# Fitting an antibody Fv to a 2Fe-2S cluster binding protein

The chemical problem at this site was its mixed surface. Acidic and basic side chains sat close together, beside a partly nonpolar helix and a glycine-rich loop, so a binder had to pair with one charge without crowding its neighbour. The target was a 2Fe-2S iron-sulfur cluster binding domain-containing protein from Chitinophagaceae. All structures and binding outcomes here were computed predictions, with no assay behind them.

Target sequence: MQQKDISITVLIDEDRYELNTYEREYRNVMALIQDNLCPDEFGECGGQGRCCTCLVEVLNKNIELPAPQGNEAATLAKHHVTGPARRLSCHLLIDRKLNNLEIKLCRE

Starting Fv: VH: EVQLVESGGGLMRPGGSLKLSCAASGFTVSDYLMSWVRQTPEKRLEWVAYIDPGDGNAYYADTEKGRFTISRDNAKNTLYLQLSSLKIEDTAMYYCVRDEDGDDGRLYWGQGTSVTVSS VL: DIKMTQSPSSMYASLGERVTFTCKASQDIHNWFSWFQQRPGKSPKTLIYRASTLADGVPSRFSGSGSGQDYSLTISSLEYEDMGVYFCLQNLKLPLTFGGGTKLELK

Backbone model:
């Protein structure tokens, strides 16, 4: 059993959750959130990146995230989502660079 | 149009080495999670290795760790699997797979390349 | 690792018959689940992804259902071209794991 050495903090409304995982335990951040928190109406497209129900806001100011990949940029543009801090959690692969990630679920 | 064409399979003796290739077209290989999946003669499907988009971090099934190497050549838009220290149990059809983490939500499979290990 | 158990391992059915395959995951996988068809001598082909979404080009006689740990694939009216092996897959957690397959043969 690998040690859970990656910490991701998730804010849902006013509640704060600290999730501990290890590199590649979950397919992506959306899967981690669904398995641990099961939020209502989260991830309606099932991680295909075609809707914005898995949208999160990255609260960290100095974290280096991979560039949007696949259809992420197109989906964000289609739904008029702007700014570099807003990402689809289904396109955030969990590796060591995501340690100490702080994200807020975007419910709008 | 997404296409994946594997090549490089063959008949090998135990202990041998072989390099499989997967020529990709219709997309950029480094933008997607790419995998090798094999199908045994008993028709079981087994994940072998995958390589992350962007940085190219590689991950391997425990039974193949240390013997196989996944890599890619972005200039040729080609995925590779280097097989070393081959065992009879490595006999399988090897498929190149584009894993969809966001586009149309499905896996794209190549046609496969056959590896047979026998004495 | 998440274990995927398919039932039955093989099945005989007649043309026009309604057939259902099942697949059970060892934990809740939140619809991170796909069905694949492999015709004899061919590579696997995606039928269903996200438990219930039909892949482009797949006939509407195929449908997927289920949630949690229990998933099903249904062919509403069997056609000759549907003969082959059907595999399920979970992709919630890595490594990706496949079911053992269900072989469908003409009766």
């Amino acid at each position: 059993m690998q040690q859970k050495d990656i910490s991701i903090t998730v804010l849902i409304d006013e509640d704060r959750y600290e999730l501990n995982t290890y590199e590649r335990e979950y397919r992506n951040v959306m899967a981690l959130i669904q398995d641990n928190l099961c939020p209502d109406e989260f991830g309606e497209c099932g991680g295909q990146g075609r809707c914005c129900t898995c949208l999160v806001e990255v609260l960290n100011k100095n974290i280096e995230l991979p560039a949007p990949q696949g259809n992420e940029a197109a989906t964000l543009a289609k739904h008029h989502v702007t700014g570099p801090a807003r990402r689809l959690s289904c396109h955030l692969l969990i590796d060591r660079k995501l340690n100490n990630l702080e994200i807020k679920l975007c419910r709008e | 149009e997404v296409q994946l064409v594997e090549s490089g399979g063959g008949l090998m003796r135990p202990g041998g080495s072989l390099k499989l290739s997967c020529a990709a077209s219709g997309f950029t290989v480094s933008d997607y999670l790419m995998s090798w999946v094999r199908q045994t003669p008993e028709k079981r499907l087994e994940w072998v290795a995958y390589i992350d988009p962007g940085d190219g971090n590689a991950y391997y099934a425990d039974t193949e760790k240390g013997r196989f190497t996944i890599s890619r050549d972005n200039a040729k838009n080609t995925l590779y699997l280097q097989l070393s220290s081959l065992k009879i149990e490595d006999t399988a059809m090897y498929y190149c797979v584009r894993d969809e983490d966001g586009d149309d939500g499905r896996l794209y499979w190549g046609q496969g390349t056959s590896v047979t290990v026998s004495s | 690792d998440i274990k995927m158990t398919q039932s039955p391992s093989s099945m005989y059915a007649s043309l026009g018959e309604r057939v259902t395959f099942t697949c059970k995951a060892s934990q809740d996988i939140h619809n991170w689940f796909s069905w694949f068809q492999q015709r004899p001598g061919k590579s696997p082909k995606t039928l269903i992804y996200r438990a219930s979404t039909l892949a482009d080009g797949v006939p509407s006689r195929f449908s997927g259902s289920g949630s949690g740990q229990d998933y099903s694939l249904t062919i509403s009216s069997l056609e000759y071209e549907d003969m082959g092996v059907y595999f399920c897959l979970q992709n919630l957690k890595l490594p990706l794991t496949f079911g053992g397959g269900t072989k469908l043969e003409l009766k």

Numbering runs sequentially along each chain. Binder residues are marked VH or VL, and unmarked residues belong to the target.

In the starting model, VH Asp52 formed a salt bridge with Arg24, VH Asp99 and VH Asp101 with Arg27, and VH Asp55 with Lys97. CDR-L3 ran along Arg24 to Arg27, making backbone hydrogen bonds, while CDR-L1 covered the helical stretch from Met30 to Asp35.

## 1. VL Asn91 in CDR-L3

With glutamine in place of VL Asn91, predicted binding to the target was higher. The asparagine had packed against Arg27, whereas the longer glutamine only grazed it, and VL Trp32 gained a contact with Asn28. The benefit may have come from neighbours settling differently, since the new side chain's own contacts did not explain it. The mutation was kept.

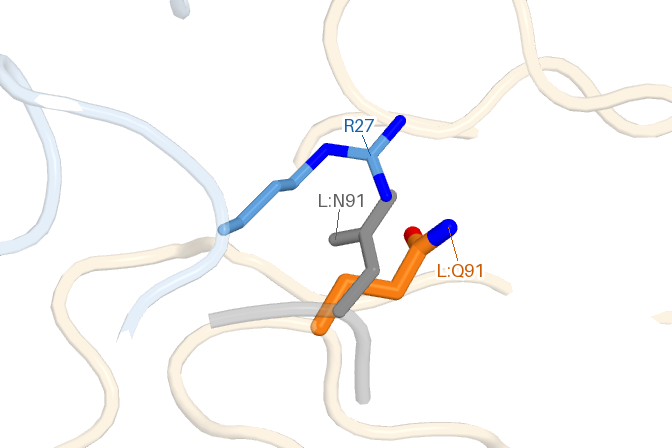
Glutamine in place of VL Asn91 near Arg27, with the old side chain gray, the new one orange and target residues blue. These views use one predicted model apiece and draw its polar contacts as dashes; some don't hold up in repeat predictions, and the text doesn't count them.

## 2. VL Leu92 in CDR-L3

Carrying phenylalanine in place of VL Leu92, the binder underperformed the best design so far in predicted binding. The ring retained leucine's contacts with Tyr26, Ala31 and Asp35 and the backbone hydrogen bond with Arg27, and also reached Gln34. However, VL His30 lost its packing on Asp35, and VL Trp32 lost Asn28 and Ala31. The extra bulk probably crowded CDR-L1, and leucine stayed.

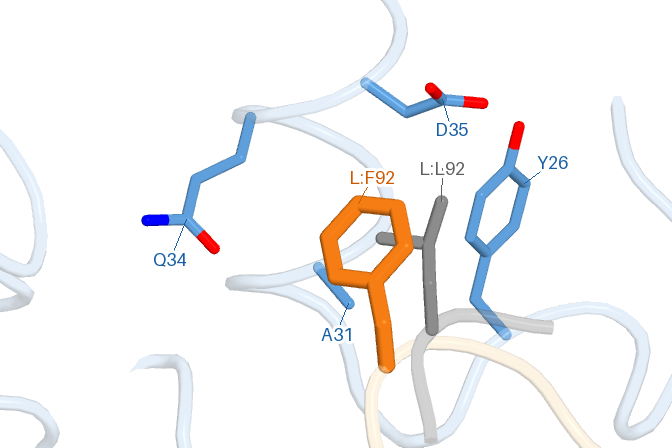
Phenylalanine in place of VL Leu92, with Tyr26, Ala31, Gln34 and Asp35.

## 3. VH Asp55 in CDR-H2

When the binder took on histidine in place of VH Asp55, its modelled engagement with the target was preserved. The salt bridge to Lys97 gave way to a hydrogen bond and packing against the same lysine, suggesting that a negative charge was dispensable here. With nothing gained, aspartate remained.

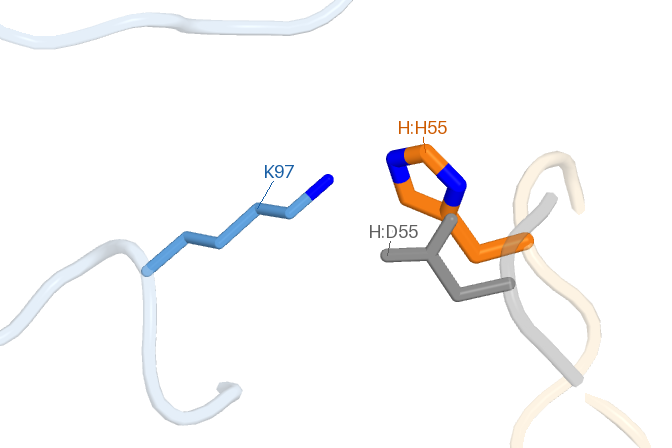
Histidine in place of VH Asp55, beside Lys97.

## 4. VH Asp31 in CDR-H1

For glutamine in place of VH Asp31, computed binding was steady. Aspartate had only brushed Gln69, and glutamine came just as lightly against Gln69 and Gly70. The position seemed too peripheral for this exchange to matter, and the mutation was not kept.

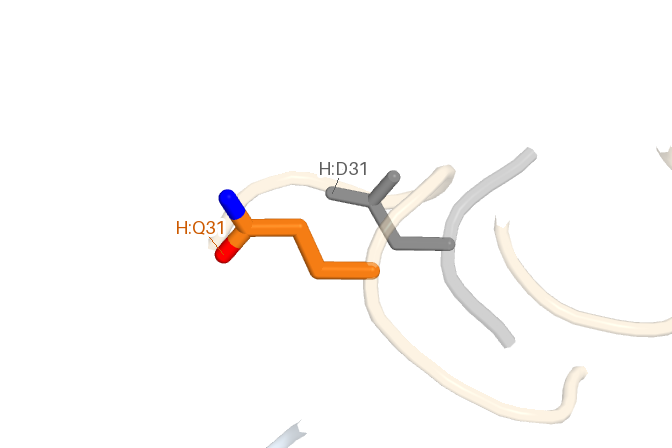
Glutamine in place of VH Asp31, with no target residue near enough to draw.

## 5. VL Arg50 in CDR-L2

The variant with tryptophan in place of VL Arg50 matched the best design so far in predicted binding. Arginine had packed against Gly46 and hydrogen-bonded to its backbone. Tryptophan gave up that bond but lay against both Gly46 and Met30, apparently an even trade of polar contact for nonpolar surface. Arginine was retained.

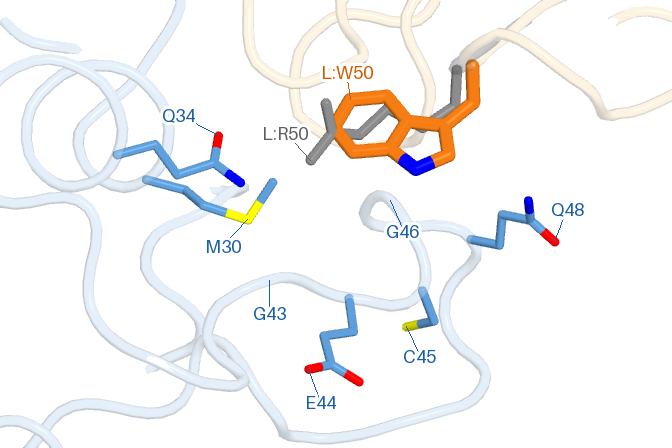
Tryptophan in place of VL Arg50, with Met30, Gln34 and residues around Gly46.

## 6. VL Leu92 in CDR-L3

Once glycine stood in place of VL Leu92, expected engagement was severely impaired. No reliable bound arrangement emerged, so new contacts could not be read. Glycine removed the side chain that had rested on Tyr26, Ala31 and Asp35, and may also have loosened the backbone that paired with Arg27. The mutation was dropped.

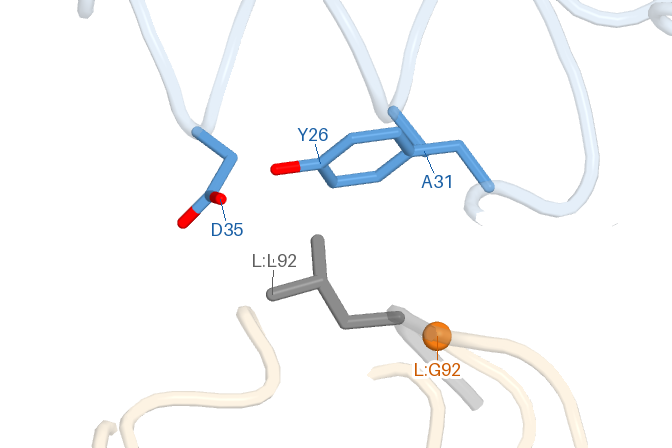
Glycine in place of VL Leu92, with Tyr26, Ala31 and Asp35.

## 7. VH Leu33 in CDR-H1

With lysine in place of VH Leu33, predicted binding was lower. Leucine had made only marginal contact with Arg24, but lysine brought a positive charge close to both Arg24 and Arg27. Repulsion plausibly drove the changes that accompanied it: VH Asp55 lost its salt bridge to Lys97, VH Pro53 left Leu93, and VL Lys93 switched from Glu25 to Asp35. Leucine was kept.

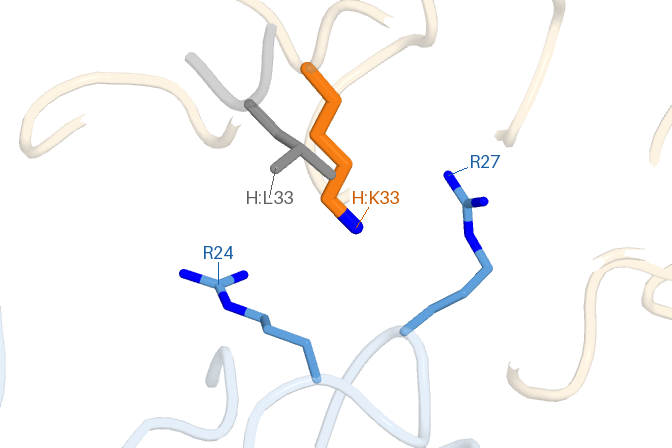
Lysine in place of VH Leu33, near Arg24 and Arg27.

## 8. VL His30 in CDR-L1

Bearing phenylalanine in place of VL His30, the binder equalled the best design so far in computed binding. Histidine had packed on Gln34 and Asp35, hydrogen-bonding to the backbone of the first and to the second. Phenylalanine kept only the packing and extended it to Cys38. The pose shifted, breaking the bond between VL Leu92 and Arg27 while VH Asn57 gained one to Glu23. Gains and losses seemed to cancel, and histidine stayed.

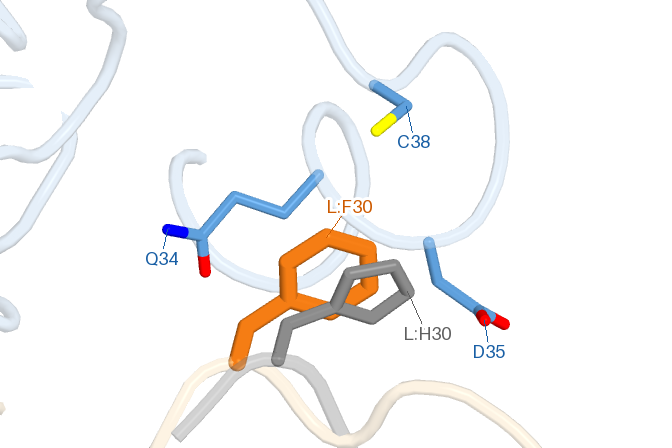
Phenylalanine in place of VL His30, with Gln34, Asp35 and Cys38.

## 9. VL Leu92 in CDR-L3

Given asparagine in place of VL Leu92, the binder's predicted engagement was greatly weakened, and its position on the target became uncertain. Asparagine is near leucine in size but polar, so the contact with Tyr26 and Ala31 probably depended on hydrophobic character as well as volume. The mutation was discarded.

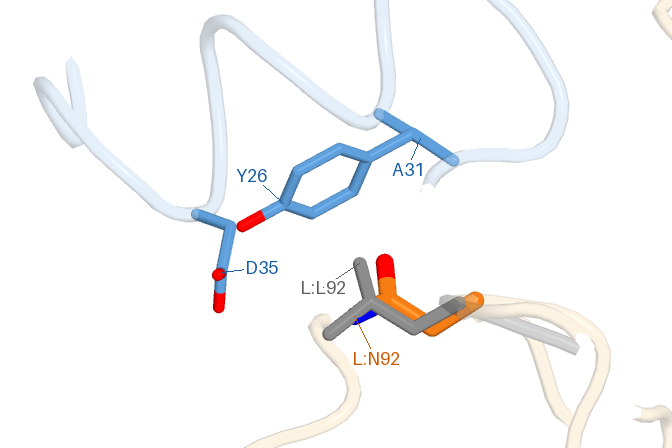
Asparagine in place of VL Leu92, with Tyr26, Ala31 and Asp35.

## 10. VL His30 in CDR-L1

For glutamate in place of VL His30, modelled binding was far lower. The Fv adopted a different pose, in which this residue met Lys78 and His79 instead of Gln34 and Asp35. Since phenylalanine had been tolerated, lost histidine hydrogen bonds were an unlikely sole cause. More probably, Asp35 repelled the carboxylate, which also lacked a ring to pack with. Histidine remained.

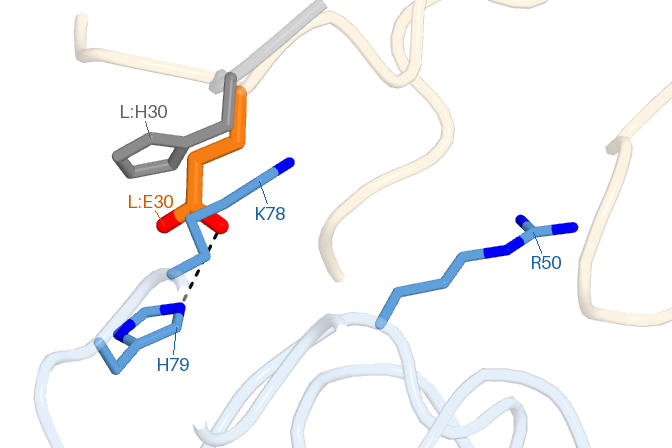
Glutamate in place of VL His30, with the earlier binder superimposed and the target's Arg50, Lys78 and His79 drawn.

## 11. VL Leu94 in CDR-L3

With methionine in place of VL Leu94, the binder outperformed the best design so far in predicted binding. Both residues packed on Arg24 and made a backbone hydrogen bond with Glu25. The differences lay elsewhere: VH Gly102 gained a backbone hydrogen bond to Asn28, and VH Asp103 packed on Met30 and bonded to the Gly49 backbone, while VL Trp32 lost Asn28. The flexible methionine may have let CDR-H3 seat more closely. It was carried forward.

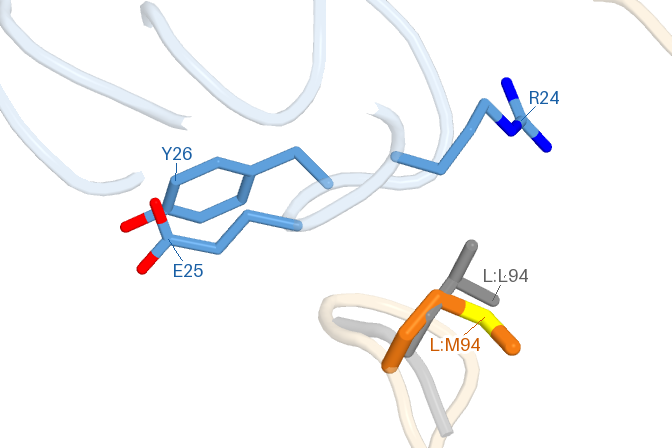
Methionine in place of VL Leu94, with Arg24, Glu25 and Tyr26.

## 12. VL Thr53 in CDR-L2

When asparagine was put in place of VL Thr53, expected engagement was enhanced. Threonine had scarcely reached Gly46 and Gln48, whereas asparagine hydrogen-bonded to the Gly46 backbone and to Gln48. Its longer reach and amide group likely suited a glycine-rich loop, where backbone is much of the available surface. VH Asp103 also gained a bond to the Gly47 backbone, and VH Asp101 packed on His91. The mutation was adopted.

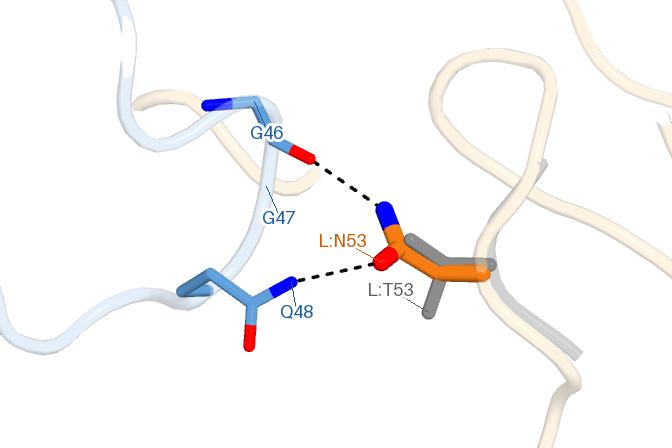
Asparagine in place of VL Thr53, with Gly46, Gly47 and Gln48.

## 13. VH Gly102 in CDR-H3

For phenylalanine in place of VH Gly102, computed binding was lower. Glycine had sat in light contact with Arg27, Asn28, Cys90 and His91. The ring packed against Gln69, His91 and Leu93, but VH Tyr50 lost its hydrogen bond to Arg24, VH Pro53 lost Leu93, and VH Asp52 lay near the like-charged Glu23. Accommodating a side chain apparently cost more than the packing returned, so glycine stayed.

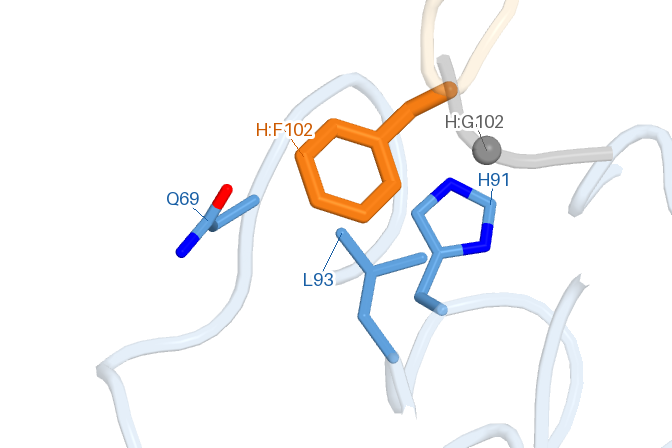
Phenylalanine in place of VH Gly102, with the earlier binder superimposed and Gln69, His91 and Leu93 drawn.

## 14. VH Gly102 in CDR-H3

The variant with aspartate in place of VH Gly102 fell far short of the best design so far in predicted binding. Aspartate made a hydrogen bond to Asn71, but VH Asp101 came away from His91 and VH Pro53 from Leu93. Adding a side chain may again have distorted the loop, with another charge in an already acidic stretch compounding the cost. The mutation was set aside.

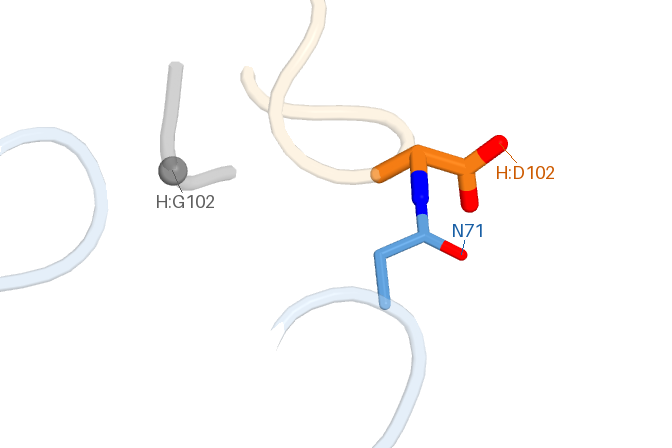
Aspartate in place of VH Gly102, with the earlier binder superimposed and Asn71 drawn.

## 15. VH Gly102 in CDR-H3

With serine in place of VH Gly102, modelled engagement was sharply impaired. Serine made a backbone hydrogen bond to Arg27, while VH Glu100 lost its own and VH Asp101 lost His91. Neither bulk nor charge could explain all three substitutions. The loop more likely needed glycine's backbone freedom, with phenylalanine recovering part of the loss through packing. Glycine was retained.

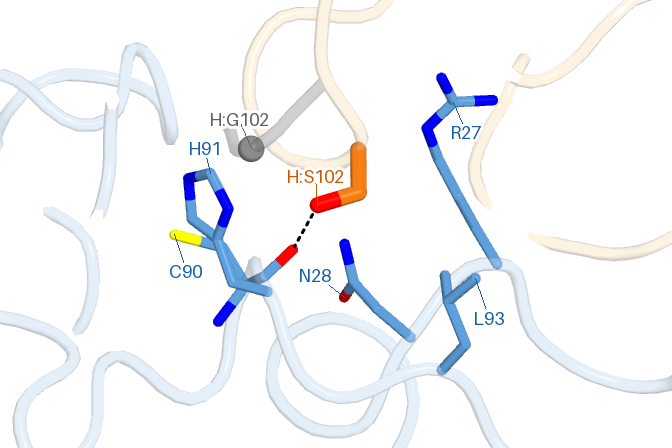
Serine in place of VH Gly102, with Arg27, Asn28, Cys90, His91 and Leu93.

## 16. VL Leu92 in CDR-L3

For arginine in place of VL Leu92, predicted binding was much lower, and the Fv could not be placed on the target with confidence. Although Asp35 lay nearby, a long charged side chain was probably a poor substitute against Tyr26 and Ala31. Leucine stayed.

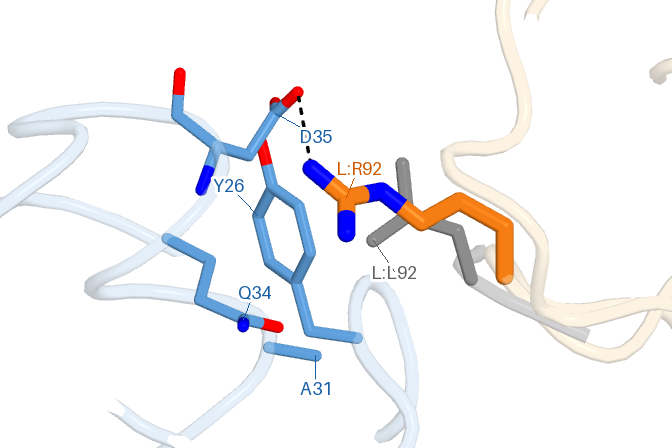
Arginine in place of VL Leu92, with Tyr26, Ala31, Gln34 and Asp35.

## The resulting design and what the predictions favored

The best design overall came from round 12 and combined VL Gln91, VL Met94 and VL Asn53. Its predicted binding was far better than that of the starting Fv, and its interface was modelled with confidence.

Final Fv: VH: EVQLVESGGGLMRPGGSLKLSCAASGFTVSDYLMSWVRQTPEKRLEWVAYIDPGDGNAYYADTEKGRFTISRDNAKNTLYLQLSSLKIEDTAMYYCVRDEDGDDGRLYWGQGTSVTVSS VL: DIKMTQSPSSMYASLGERVTFTCKASQDIHNWFSWFQQRPGKSPKTLIYRASNLADGVPSRFSGSGSGQDYSLTISSLEYEDMGVYFCLQQLKMPLTFGGGTKLELK

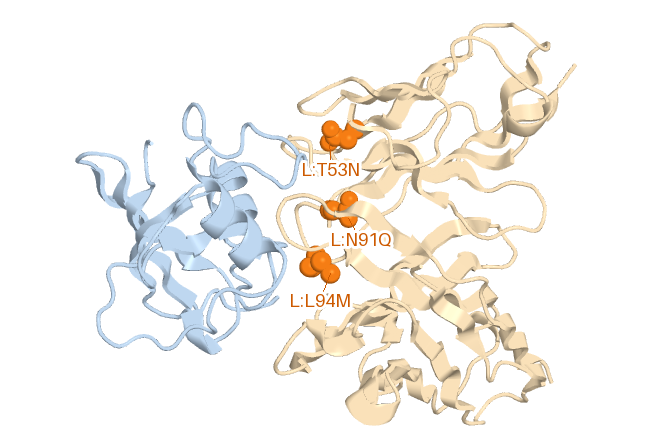
The final complex, with the target pale blue, the binder pale orange and side chains differing from the start as orange spheres.

The predictions favored a medium-sized hydrophobic side chain at VL 92, against Tyr26 and Ala31, and glycine at VH 102. They also favored glutamine at VL 91, methionine at VL 94, and asparagine at VL 53 to hydrogen-bond with the glycine-rich loop. Either ring tried served at VL 30, while VH 31, VH 55 and VL 50 each tolerated an alternative without gain.

The final model also rested on salt bridges from VH Asp52 to Arg24, VH Asp99 to Arg27 and VL Lys93 to Glu25, on CDR-L3 backbone bonds to Glu25 and Arg27, and on VL Trp32 covering Arg27, Met30 and Ala31. Those side chains were never mutated, so their importance was inferred from contacts alone.

The predictions argued against positive charge at VH 33 near the two arginines, negative charge at VL 30 near Asp35, adding a side chain at VH 102, and making VL 92 tiny, polar, charged or bulkier. New contacts were best judged together with what their neighbours lost.